# A minibinder at the sheet edge of a thioesterase

A tyrosine stands out on this thioesterase, projecting from a helix beside an open β-strand edge. A 65-residue minibinder was modelled against both features. Nothing was measured in the lab: the structures were computed, and so was each edit's effect.

Target sequence: MNKKSIKATHKTRDQFSFFLKIQTRWADNDLYGHVNNVTYYSYFDTAANSFLIQHVGFDIHHSPIIGLVVDSACCFFQELSFPEIIEVGVAISKIGNSSLTYELAIFKEKHHQPSAQGHFVHVFVDRTTRKSTTIPENMREILNKYML

Starting binder: GPPPTVTVTVAPDLRYISVAFSTDNADEQYEAIMRELARLRREPDSPQVRQKIGFLEIFARYFRQ

Co-folded model of the target and the binder:
């Protein structure tokens, strides 16, 4: 799927079952009064990792495997500003041998249309050898429950 | 083979960005980020260049030594 396909159809809130609620901060606003686009990636990153911790049981400090972002994209539809509260939806669209593709979208409270959407691709690597590694079967079984 | 790369794409209207690595090796990702930052910092200033630098600086923080 190319970047034009991502822009063609907005994902709606009802397509996601996991959400991370984030209070935007004063410091998230740039001098023009809006959340900087780079900060949207930090919201995505936080939500994807929160999903792994909460649903897969991932221990980010001690896990023998770590996720590295190898591909990502974001479409920005609406500006965000402190003090808005946002909800970041996370779903899984593909589970490869060593890779995981997240579908991600940012919603303002009670809005059905996203303020932004995109994807992250993690490749899991062994923390020690730094080589890509197969997603463990128990992890894969959990992830399948969150497939779009 | 060719050295590892990172490609950052920013649409002209700044409403789309993508970041793709040619490698799944963390050390190679760091090298690619630093090489691309050096290249971008020599480019003429523009909103697209500033956004690319900003995104890569965030990724580089994961690899600080």

In the starting model, binder strand 2 paired with the target's backbone at V70, S72 and C74. Binder helix 2 covered the tyrosine, Y41, while helix 1 reached toward target L68 and R130. Each trial edited the incumbent, the best design so far, and was compared with it.

## The pairing strand

The first trial made A20->L in strand 2, where the alanine only grazed target V70 and D71. Predicted binding was much weaker. The model could no longer place the binder reliably, perhaps because leucine needs more room than the paired strands leave.

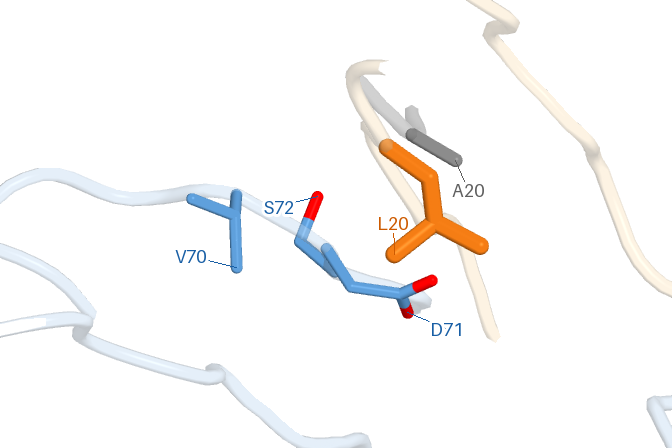
A20->L laid onto the incumbent's pose near target V70, D71 and S72, with the old side chain gray, the new one orange and target residues blue. Each close-up shows one of several predicted models, with close polar atoms joined by dashes; the discussion ignores those that don't recur across predictions.

Y16->S removed a strand 2 ring that lay against target K7, A73 and C75. Predicted binding was essentially unchanged, and the incumbent stayed. Serine touched only C75, suggesting that the ring's wider reach added little.

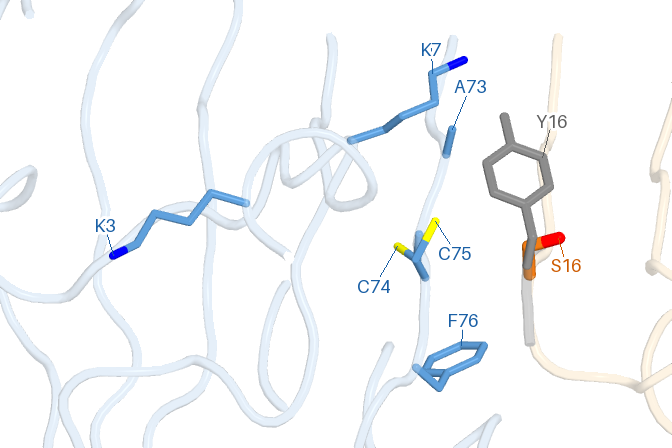
Y16->S beside target K7, A73 and C75.

V19->N altered a strand residue whose backbone hydrogen-bonded to that of target S72. The predicted effect was strongly negative, and no dependable pose emerged. Asparagine has the same backbone groups, but it is polar and favors strands less than valine does, which may have undermined the pairing.

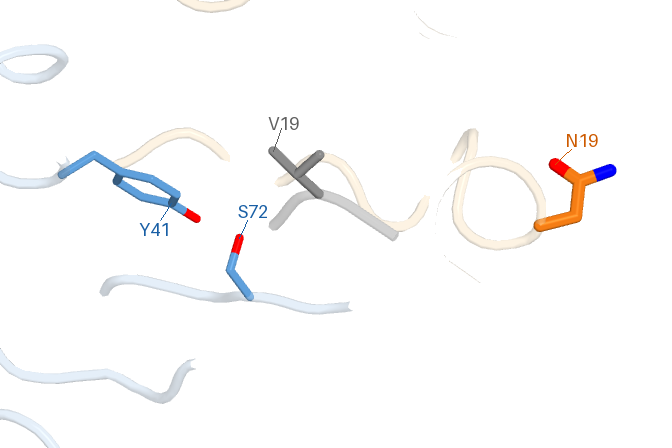
V19->N laid onto the incumbent's pose near target Y41 and S72.

## The flanks of the strand

In helix 1, D27->E lengthened a side chain that formed a salt bridge with target R130. The edit was predicted to be harmless, though it was not kept. Glutamate made no lasting target contact, so the bridge appeared dispensable.

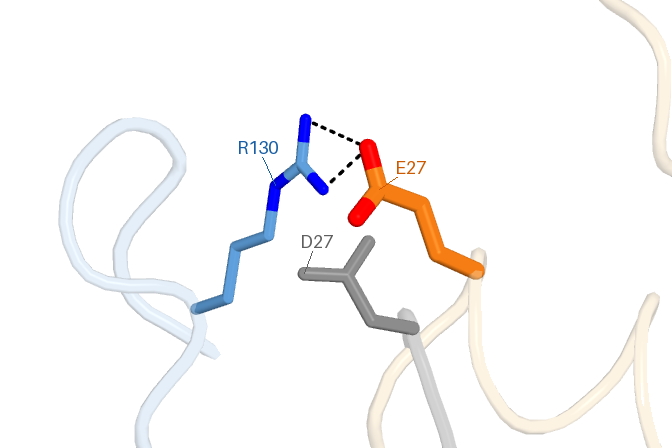
D27->E beside target R130.

R15->Y changed the loop before strand 2, where arginine shared a backbone hydrogen bond with target F76 and also bonded to the backbone of F77. By the model, the variant was far less likely to bind. Its placement was uncertain; possibly arginine's flexible hydrogen-bond donor had secured this end of the pairing.

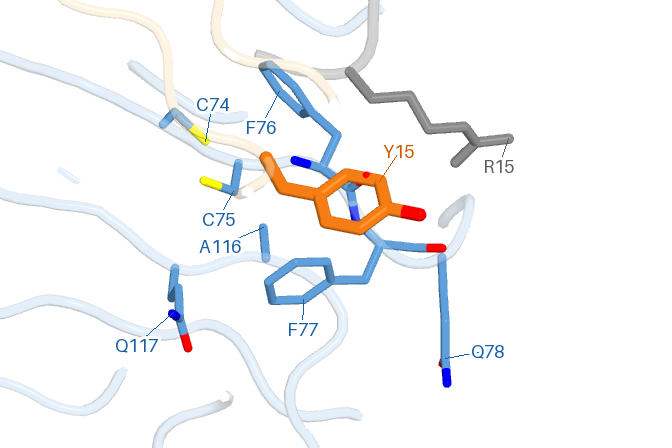
R15->Y laid onto the incumbent's pose near target F76, F77 and Q78.

## Helix 2 and the loop before the strand

F59->Y added a hydroxyl to a helix 2 ring resting against target Y41. Predicted binding was reduced. The tyrosine still met Y41 and hydrogen-bonded to target S72, but the pose shifted, suggesting that accommodating the longer side chain cost more than the bond returned.

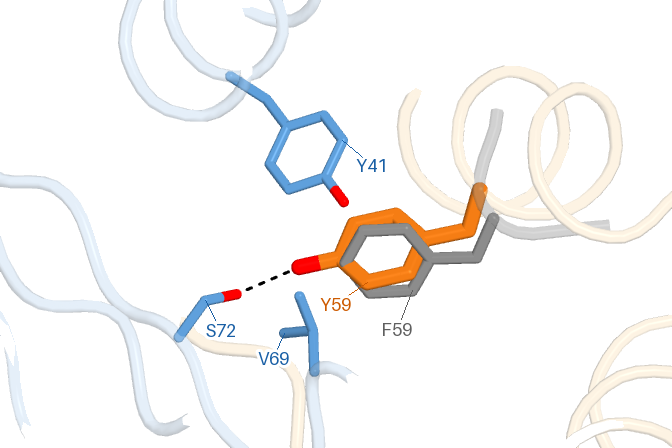
F59->Y among target Y41, V69 and S72.

A11->D put a charge on a loop residue that had no persistent target contact. The predicted effect was large and negative, leaving the binder without a convincing pose. The contacts do not explain this, although the loop's own shape may have suffered.

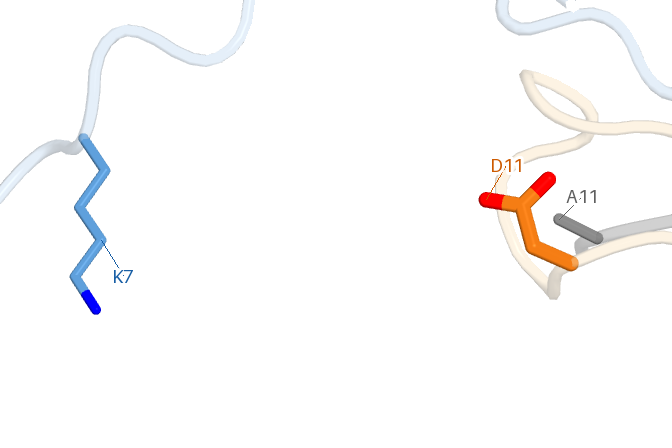
A11->D with target K7.

Back on helix 2, F55->L replaced a ring that touched target N37, V38 and Y41. Predicted binding was greatly improved, and this variant became the incumbent. Leucine kept V38 and Y41 while giving up N37; the smaller hydrophobic side chain probably fitted more easily against the target helix.

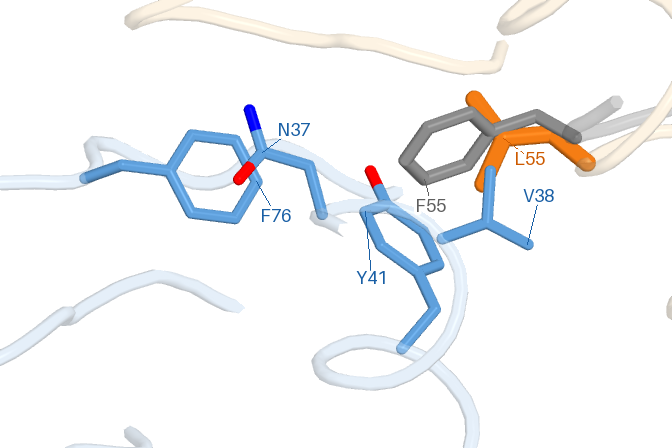
F55->L against target N37, V38 and Y41.

With L55 carried forward, Q51->W enlarged a residue one turn earlier that only brushed target N37 and V38. Predicted binding was far weaker. Tryptophan pressed against both and reached target F76, and binder Y62 gained contact with V69. However, binder L14 and Q29 lost their hydrogen bonds to target N37 and V69, and binder D27 lost its packing against R130. The bulky ring may have levered the binder out of position.

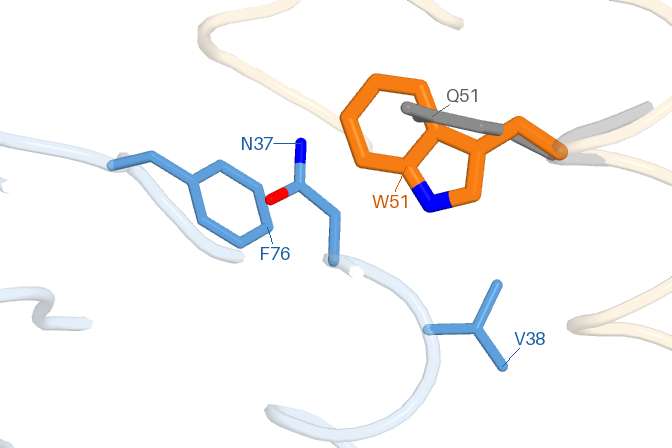
Q51->W beside target N37, V38 and F76.

## Around Y41 and out to the loops

The next trial combined I17->S with L55->Y. The strand's isoleucine touched target Y41 and F76 and paired with the C74 backbone, while the leucine met V38 and Y41. Together the edits were predicted to be very harmful, and the model found no trustworthy arrangement. Lost hydrophobic bulk at 17 or crowding at 55 could each have been responsible.

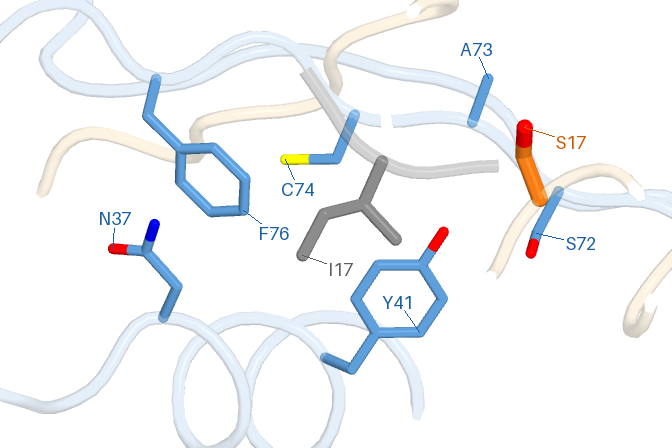
I17->S laid onto the incumbent's pose near target Y41, C74 and F76.

D24->V and D27->Q also came together. In the incumbent, loop residue D24 touched target V123 and hydrogen-bonded to S132, while D27 held its salt bridge to R130. The variant was less likely to bind, by the model. Valine met target V70 and V123 without the S132 bond, and glutamine made no stable contact. Binder A26 also lost its backbone bond and packing with R130, and binder Q29 came away from L68. Since the bridge had seemed dispensable earlier, this wider loosening may have mattered more, though neither edit was isolated.

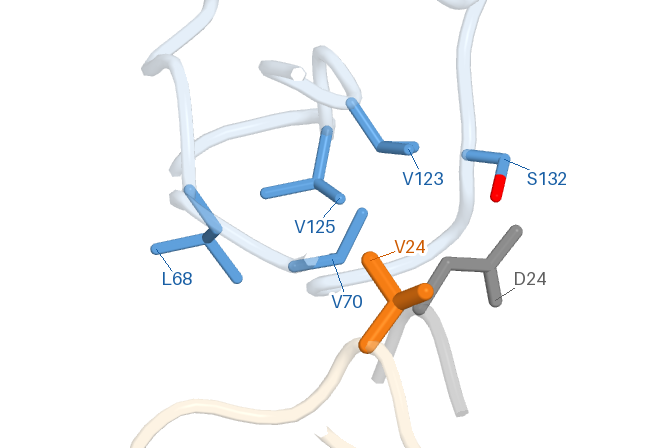
D24->V near target V70, V123 and S132.

F59->H exchanged the helix 2 phenylalanine, now touching target Y41 and V69, for a smaller, more polar ring. The predicted effect was neutral, so F59 stayed. Histidine preserved those contacts, and binder I17 gained packing against target C74. The earlier trouble with tyrosine therefore seemed more a matter of length than of polarity.

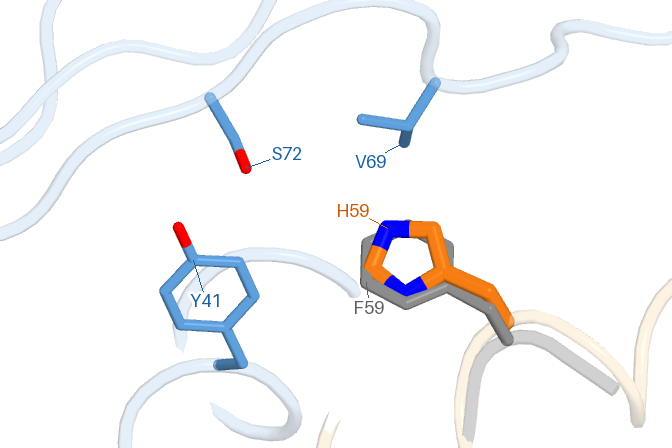
F59->H among target Y41, V69 and S72.

D13->F placed an aromatic ring in the loop before strand 2, where aspartate had no regular contact with the target. Predicted binding was sharply reduced, with no well-defined pose. Again the contacts offer no explanation; aspartate often stabilizes turns and may have done so here.

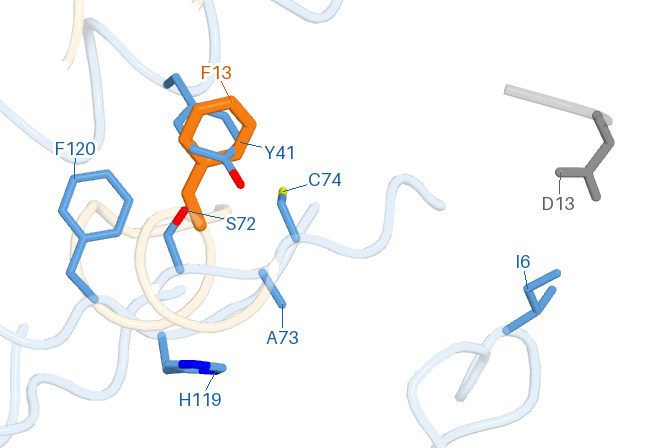
D13->F laid onto the incumbent's pose, with target residues including Y41, S72 and C74.

## Along the target helix

I58->F enlarged a helix 2 residue that leaned on target V38. Predicted binding was stronger, and the edit joined L55 in the incumbent. The ring lay against target Y41, S42 and D45 instead, and binder R61 gained a salt bridge with D45. Broader coverage of the target helix was the likely benefit.

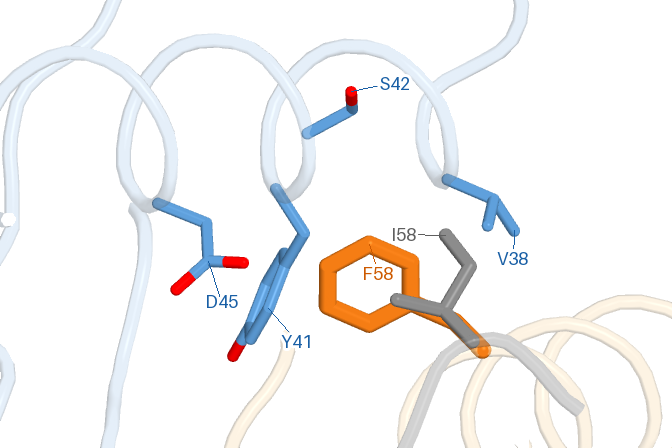
I58->F along target V38, Y41, S42 and D45.

I17->M was then paired with F63->L. Isoleucine sat against target Y41 and F76 and bonded to the C74 backbone; the phenylalanine, late in helix 2, touched target L68. The pair was predicted to be helpful, and both were carried forward. Methionine kept the old contacts and added packing against N37 and C74, while leucine scarcely reached L68. Binder A26 moved from target R130 to L68, D27 stopped packing against R130, and the R61 bridge disappeared. Flexible methionine may have filled its space better, but the credit cannot be divided between the edits.

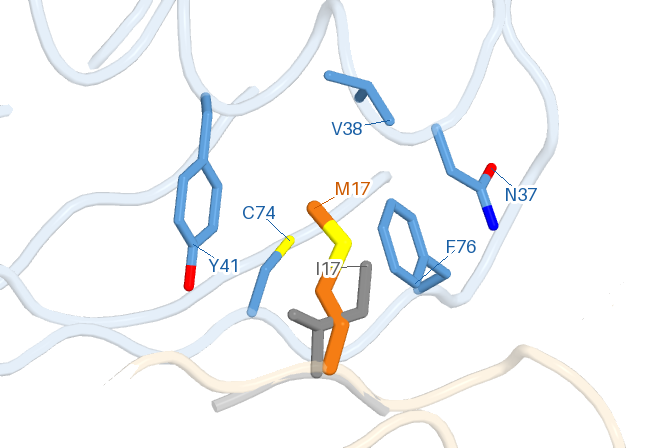
I17->M among target N37, Y41, C74 and F76.

Q51->A trimmed a helix 2 glutamine that by now touched and hydrogen-bonded to target N37. Predicted binding was about the same, and the incumbent stood. Alanine just skimmed target V38; binder R15 gained a hydrogen bond to the F76 backbone, and M17 lost its packing against C74. Taken with the tryptophan result, this suggested that position 51 tolerated losing bulk much better than gaining it.

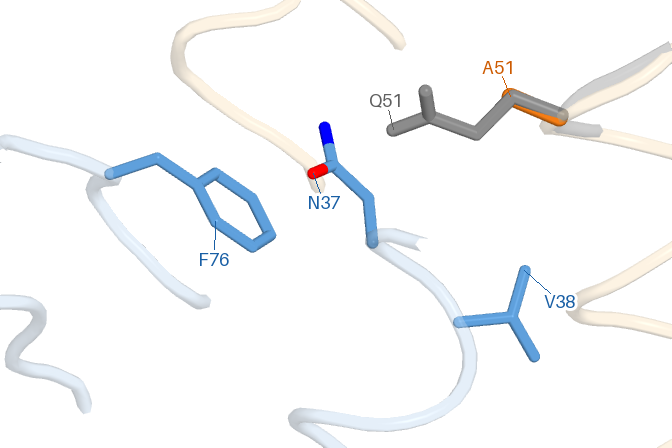
Q51->A beside target N37, V38 and F76.

## The whole interface

The best design carried I17->M, F55->L, I58->F and F63->L. Its predicted binding was far stronger than that of the start, and its interface was modelled with confidence.

Final binder: GPPPTVTVTVAPDLRYMSVAFSTDNADEQYEAIMRELARLRREPDSPQVRQKIGLLEFFARYLRQ

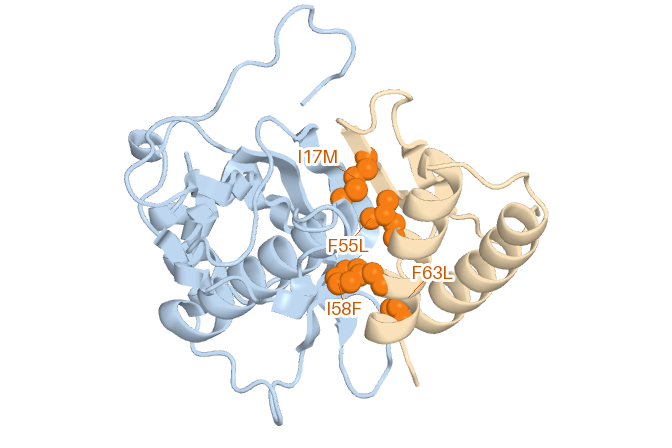
The final complex, with the target pale blue, the binder pale orange and side chains that differ from the start as orange spheres.

For this target, the predictions favor an intact backbone pairing, with binder positions 15, 17, 19 and 21 bonded to target F76, C74, S72 and V70. They favor arginine at 15, a hydrophobic methionine or isoleucine at 17, valine at 19 and a small residue at 20. Around target Y41, they prefer leucine at binder position 55, phenylalanine at 58, and phenylalanine or histidine at 59. The binder's Y16 ring, D27 salt bridge and Q51 hydrogen bond each appeared optional.

The predictions argue against large side chains at binder positions 20 and 51, asparagine at 19, tyrosine at 15 or 59, and replacing D24 and D27 together with valine and glutamine. They also favor keeping A11 and D13 in the loop before the pairing strand, even though neither held a steady contact with the target.